User: The target is a thioesterase domain-containing protein from unclassified Betaproteobacteria.

Target: MQLKPLPGAQEFSWPIRVYYQHTDAGGMVFHGKYLDFMEAARAEMLQSLGFDLGEMMRRDRVIFVVHTLQITYHKPALLNDLLAVTARTVEVRRARLVMEQQVRRDEEILVSAGLTLACLQGETRQPIAVPRALATKLQEQT

Starting minibinder: MKKKKILVSFYDEDDLKEALKFLDEYINSFNVTVTFILTSAPDDMSAEEFEKLLEKVDDEDEDD

Model: Every structure and binding effect described here is computed, not measured.

User: What does T35S do in the binder's second strand?

Model: Predicted affinity holds steady. Ser35 keeps threonine's hydrogen bond to target Thr72 but loses its packing against Gln70 and Thr72, so the methyl group seems dispensable. The starting design remains the parent until a mutant beats it.

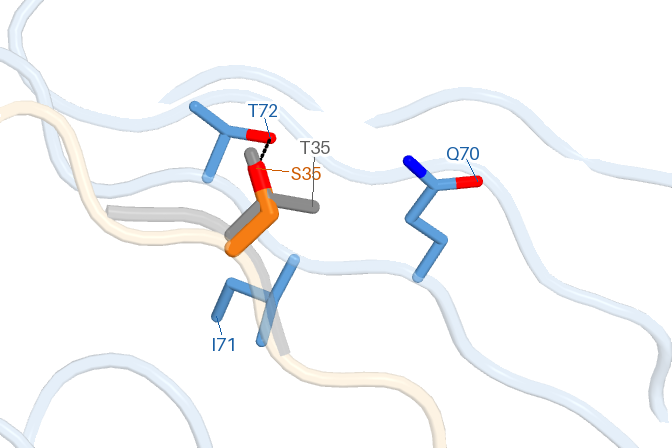
T35S beside target Gln70, Ile71 and Thr72, with the old side chain gray, the new one orange and target residues blue. Dashes in these pictures mark polar contacts in a single prediction; the description keeps to bonds found in a majority of the models.

User: And L20A+V57L, in the first and second helices?

Model: The mutant ties with the parent by the score. Leu20 touches target His31, Gly32 and Tyr73, whereas alanine reaches only His31. Leu57, like valine, rests on target Ala95, Pro127 and Ile128.

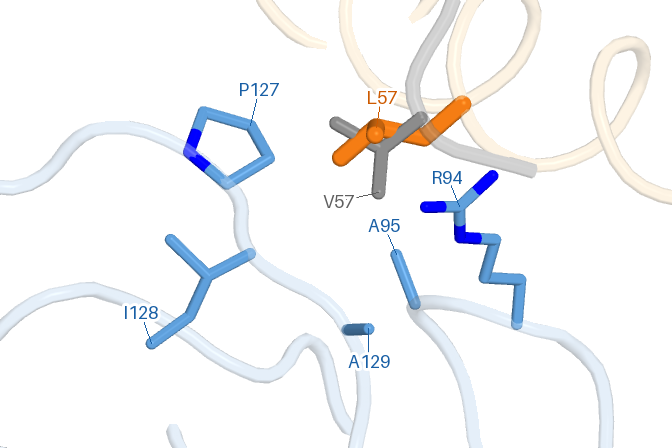
V57L among target Ala95, Pro127 and Ile128.

User: What about E51M, in the second helix?

Model: Predicted affinity falls. Glu51 hydrogen-bonds to target His67 and forms a salt bridge with Arg96. Uncharged methionine merely leans on His67, so the missing polar interactions probably explain the drop.

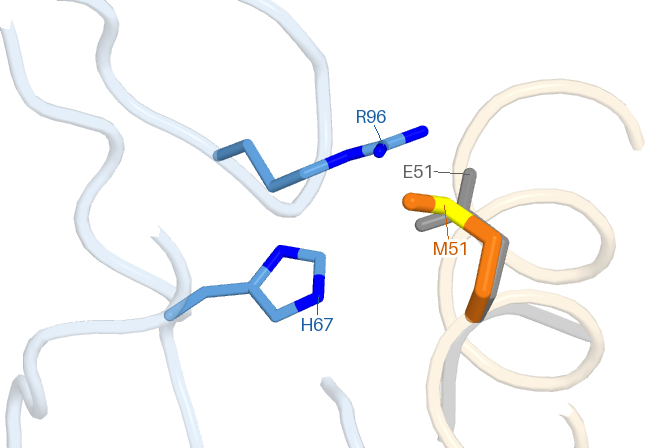
E51M near target His67 and Arg96.

User: And E51F?

Model: It comes out behind in the prediction. Phenylalanine also touches target His67 without replacing either polar interaction, and binder Val34 loses its backbone bond to target Tyr73. Both hydrophobic replacements suggest that an acid suits this position.

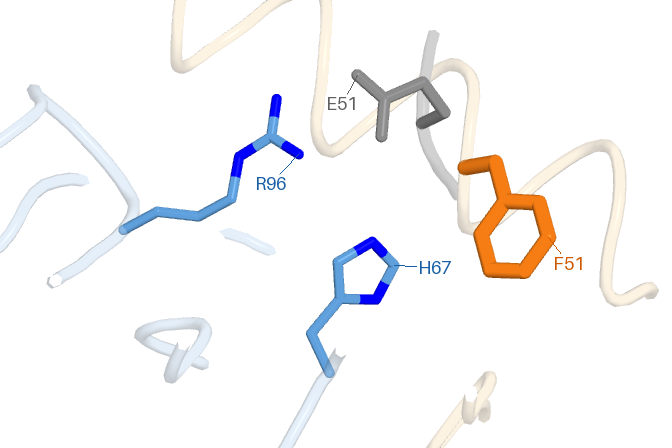
E51F near target His67 and Arg96.

User: How does M1H+T35F fare?

Model: It is inferior by the score. The binder's first residue loses its faint contact with target His74 and Lys75. Phe35 still touches target Gln70 but lacks the hydroxyl through which threonine and serine both bond to Thr72. That is a plausible cause, though neither substitution is tested alone.

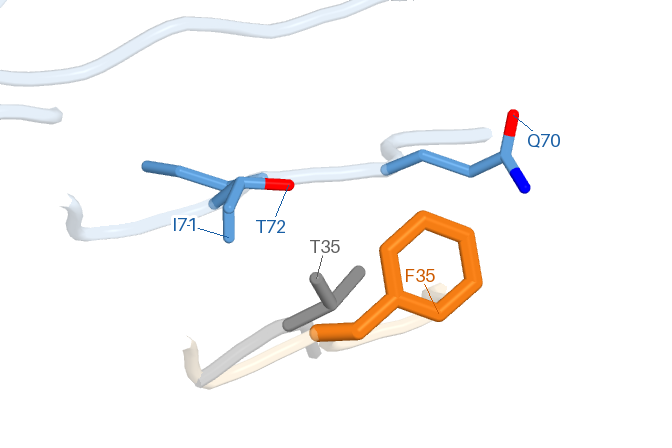
T35F beside target Gln70, Ile71 and Thr72.

User: What happens with L38M+D61E?

Model: The prediction is essentially unchanged. Met38 preserves the second strand's backbone bond and packing with target Leu69, and also reaches Val66. In the binder's tail, Glu61 loses aspartate's glancing contact with target Arg94.

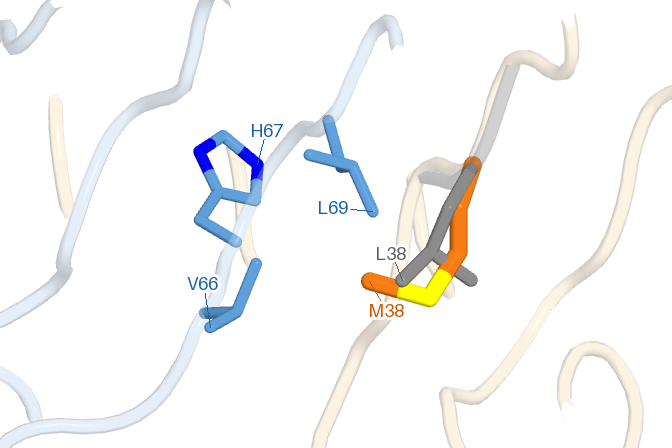
L38M beside target Val66, His67 and Leu69.

User: And L16V, in the first helix?

Model: This mutant comes out behind in the prediction. Leu16 sits against target Leu35, which the shorter valine hardly reaches. The hydrophobic contact seems to need leucine's length, and valine is also generally less suited to helices.

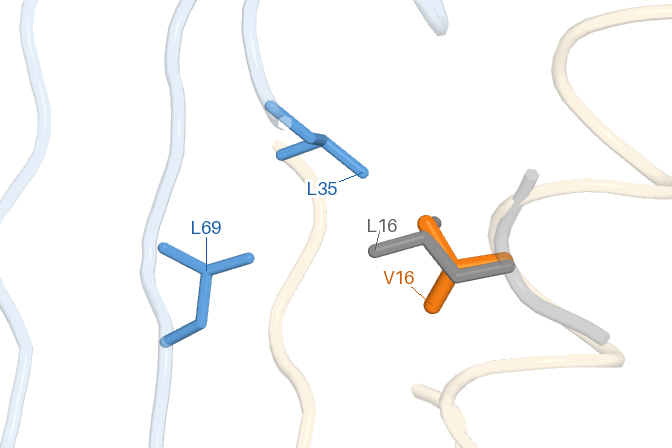
L16V near target Leu35 and Leu69.

User: What does I37S do?

Model: It is level with the parent by the score. Isoleucine and serine both only graze target Leu69 and Gln70, so this side chain on the second strand probably contributes little.

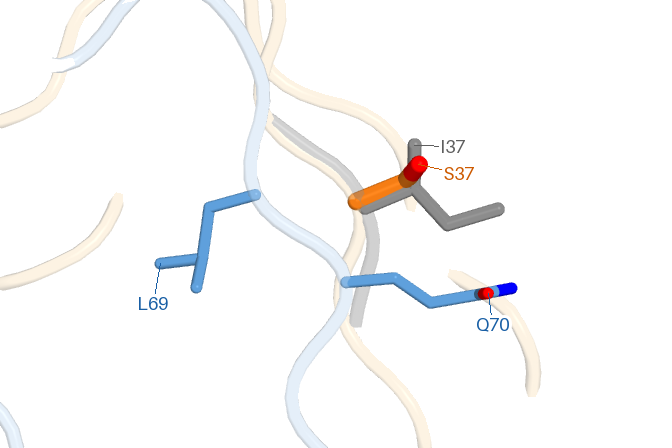
I37S near target Leu69 and Gln70.

User: And S40A, further along that strand?

Model: Predicted affinity stays about the same. Alanine gives up serine's hydrogen bond to the backbone of target Val66 but retains the backbone pairing with His67. The hydroxyl appears unnecessary.

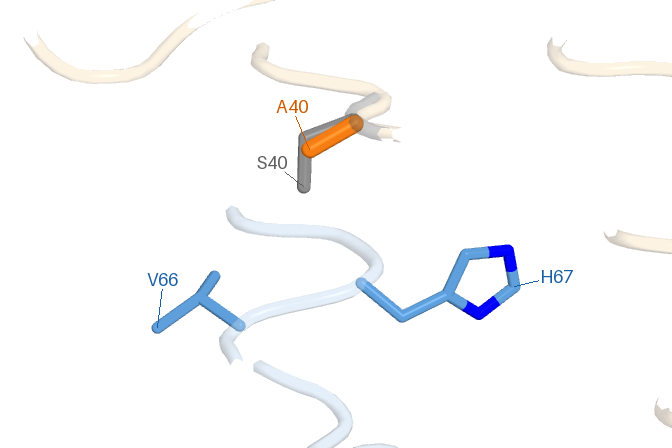
S40A beside target Val66 and His67.

User: How about E60D+E62P, in the tail?

Model: The score shows no real difference. The shorter Asp60 keeps a backbone hydrogen bond to target Arg94 but loses glutamate's salt bridge to it. Binder position 62 just brushes that arginine before and after.

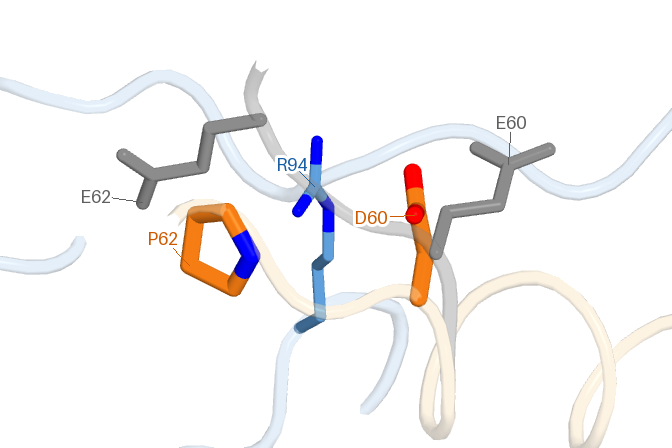
E60D+E62P near target Arg94.

User: What does V57K do?

Model: It comes out even in the prediction. Lysine keeps valine's contacts with target Ala95, Pro127 and Ile128, presumably through its hydrocarbon stem. Its charge lies near the likewise positive target Arg94, whose salt bridge with binder Glu60 disappears, yet no net penalty shows.

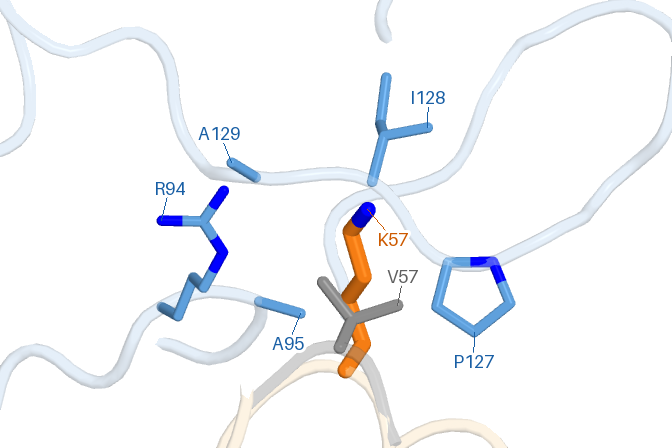
V57K among target Arg94, Ala95, Pro127 and Ile128.

User: And K17V+F50Y, in the first and second helices?

Model: Predicted affinity hardly moves. Val17 loses lysine's salt bridge to target Asp36 and most of its contact with Leu35. Phe50 lies against target His67, Ala118, Leu120 and Pro127, while tyrosine keeps only His67. The contacts do not explain why these losses are tolerated.

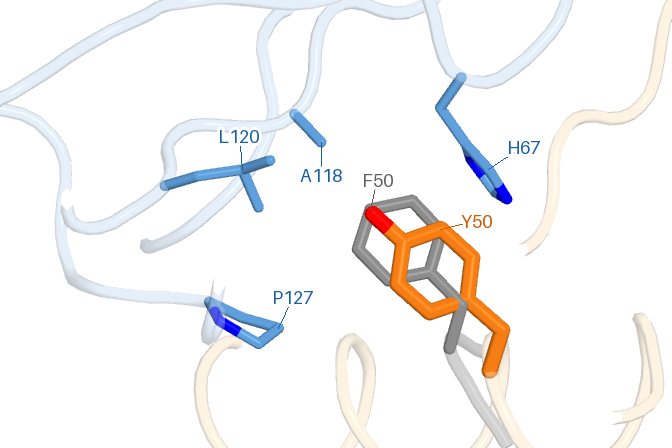
F50Y with target His67, Ala118, Leu120 and Pro127.

User: What about E13K+E62Y?

Model: It matches the parent by the score. In the first helix, Lys13 loses glutamate's marginal contact with target Leu35 and Val66. Tyr62 settles against target Arg94 and Arg132, where glutamate only skims Arg94, but the pair brings no net benefit.

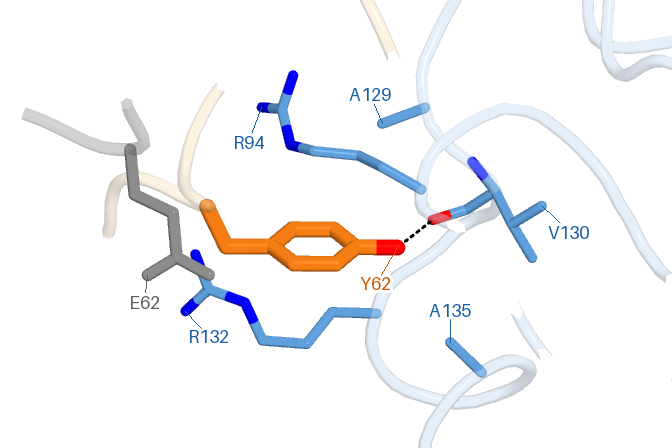
E62Y near target Arg94 and Arg132.

User: And I27R+L53F?

Model: Predicted affinity falls. Ile27, in the first helix, rests on target His31, whereas arginine finds no stable partner. Phe53, in the second helix, keeps leucine's contact with target Pro127 and adds Gln126. Losing the isoleucine's packing may be responsible, but the two effects cannot be separated.

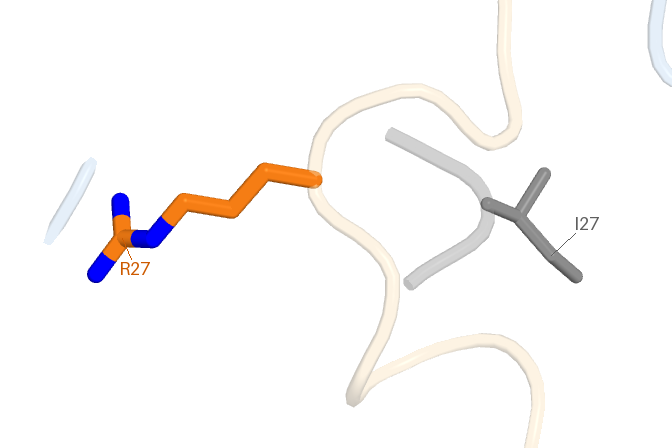
I27R, with the old binder superimposed on the new pose.

User: What does K17R do?

Model: It is superior by the score and becomes the parent. Arginine, like lysine, touches target Leu35 and forms a salt bridge with Asp36. Its broad guanidinium group may pair better with the carboxylate, but the unchanged contacts do not establish a reason.

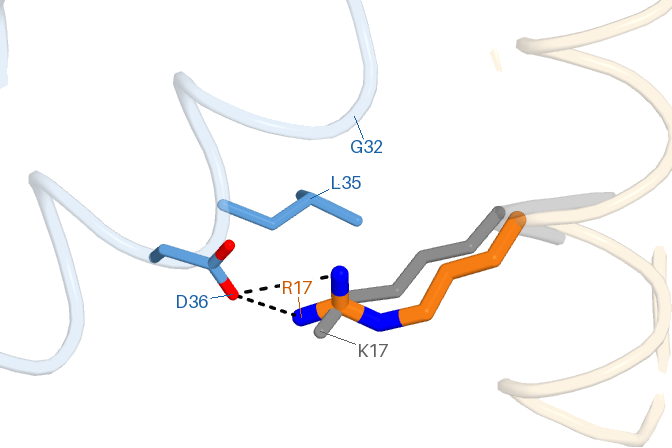
K17R beside target Gly32, Leu35 and Asp36.

User: How does V34R fare, in the second strand?

Model: Against the K17R parent, it comes out behind in the prediction. The backbone bond to target Tyr73 survives, but the arginine side chain gains no partner, and binder Ile27 loses contact with target His31. A long, charged residue may disturb the nearby packing.

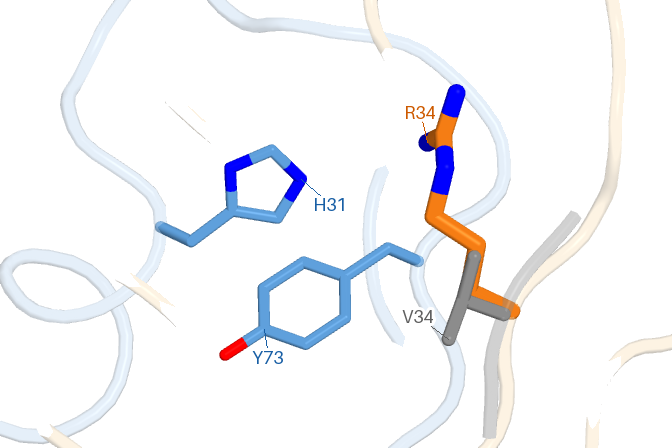
V34R near target His31 and Tyr73.

User: And D24H+S40A?

Model: Predicted affinity rises, and both substitutions join K17R in the parent. In the first helix, binder Asp24 touches target Phe30 and hydrogen-bonds to the side chain and backbone of His31. Histidine gives up the backbone bond, but nestles against target Asp24, Phe30 and His31, hydrogen-bonding to both that aspartate and His31.

Ala40 again loses the bond to target Val66 and keeps the one to His67. Since S40A alone is neutral in the starting design, D24H is the likelier source of the gain, perhaps because it replaces an acid near a target acid with a hydrogen-bond donor.

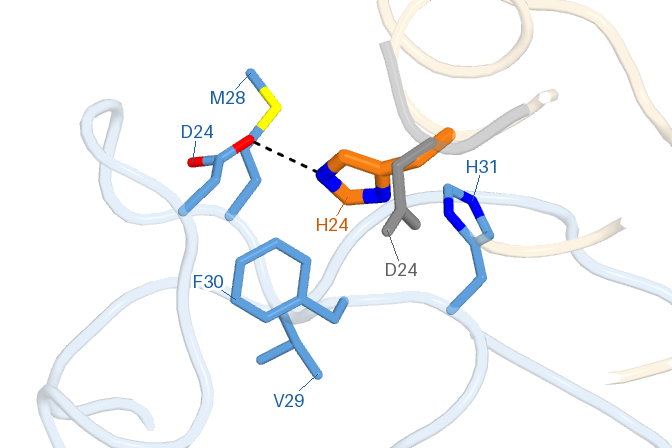
Binder D24H beside target Asp24, Phe30 and His31.

User: What about V34P?

Model: It comes out ahead in the prediction and is carried into the parent. Proline keeps valine's backbone bond to target Tyr73, which it can accept through its carbonyl, and adds packing against that residue. Elsewhere, binder Lys3 gains a hydrogen bond to the backbone of target His74, while binder Leu38 loses its packing with target Leu69. Proline often disrupts strands, but its compact ring seems to fit at this end of the pairing.

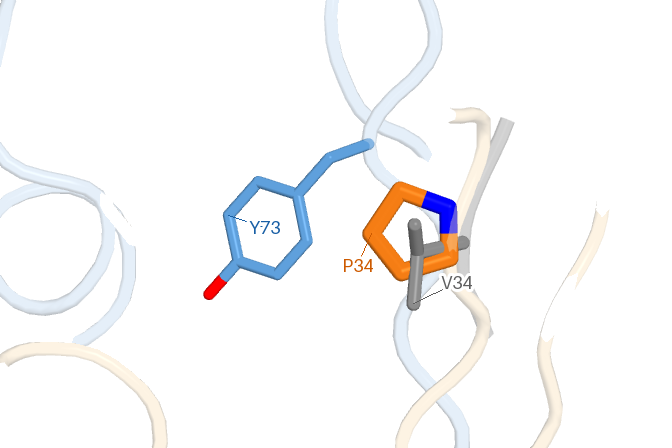
V34P beside target Tyr73.

User: And A40R?

Model: The mutant is inferior by the score, so alanine stays. Arg40 retains the backbone bond to target His67 and adds packing with Val66 and His67, which does not explain the decline. With serine and alanine both tolerated, bulk or charge may be the problem.

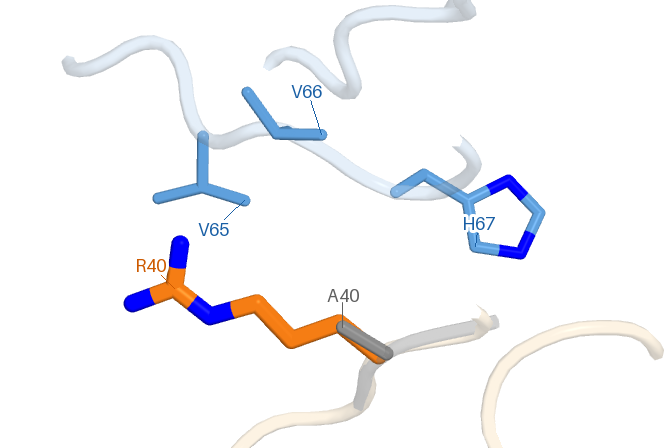
A40R beside target Val65, Val66 and His67.

User: Which design is best overall?

Model: K17R+D24H+V34P+S40A comes out far ahead of the start in the prediction, with a confidently modelled interface.

Final sequence: MKKKKILVSFYDEDDLREALKFLHEYINSFNVTPTFILTAAPDDMSAEEFEKLLEKVDDEDEDD

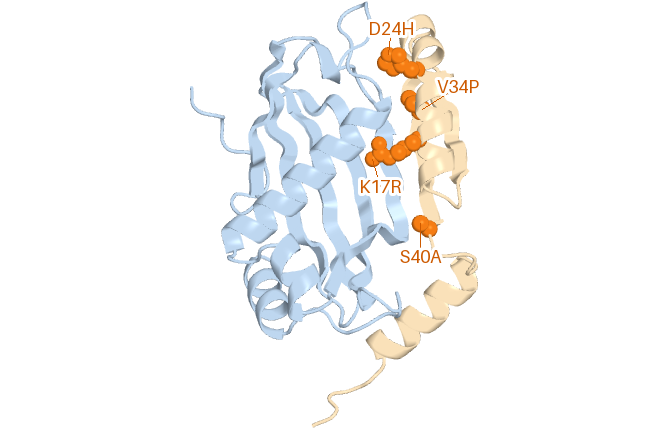
The final complex, with the target pale blue, the binder pale orange and the substituted side chains as orange spheres.

User: What does this target want from a binder?

Model: The predictions favor a strand paired with the target's own, supported by two helices. Binder positions 34, 36, 38 and 40 make backbone bonds to target Tyr73, Ile71, Leu69 and His67. Along this strand, they favor proline at 34, a small residue at 40 and probably a hydroxyl at 35.

In the first helix, they favor leucine at 16 against target Leu35, arginine at 17 for target Asp36, and probably histidine at 24 and a hydrophobic residue at 27 around target His31. In the second helix, they favor glutamate at 51 facing target Arg96. Binder Asp58 also pairs with that arginine, and binder Phe50, Leu53, Leu54 and Val57 gather around target Pro127, though positions 54 and 58 are untested.

The predictions disfavor hydrophobic replacements at 51, valine at 16 and arginine at 34 or 40. Positions 37 and 57 and the tail tolerate the substitutions tried, and extra contacts alone do not guarantee higher predicted affinity.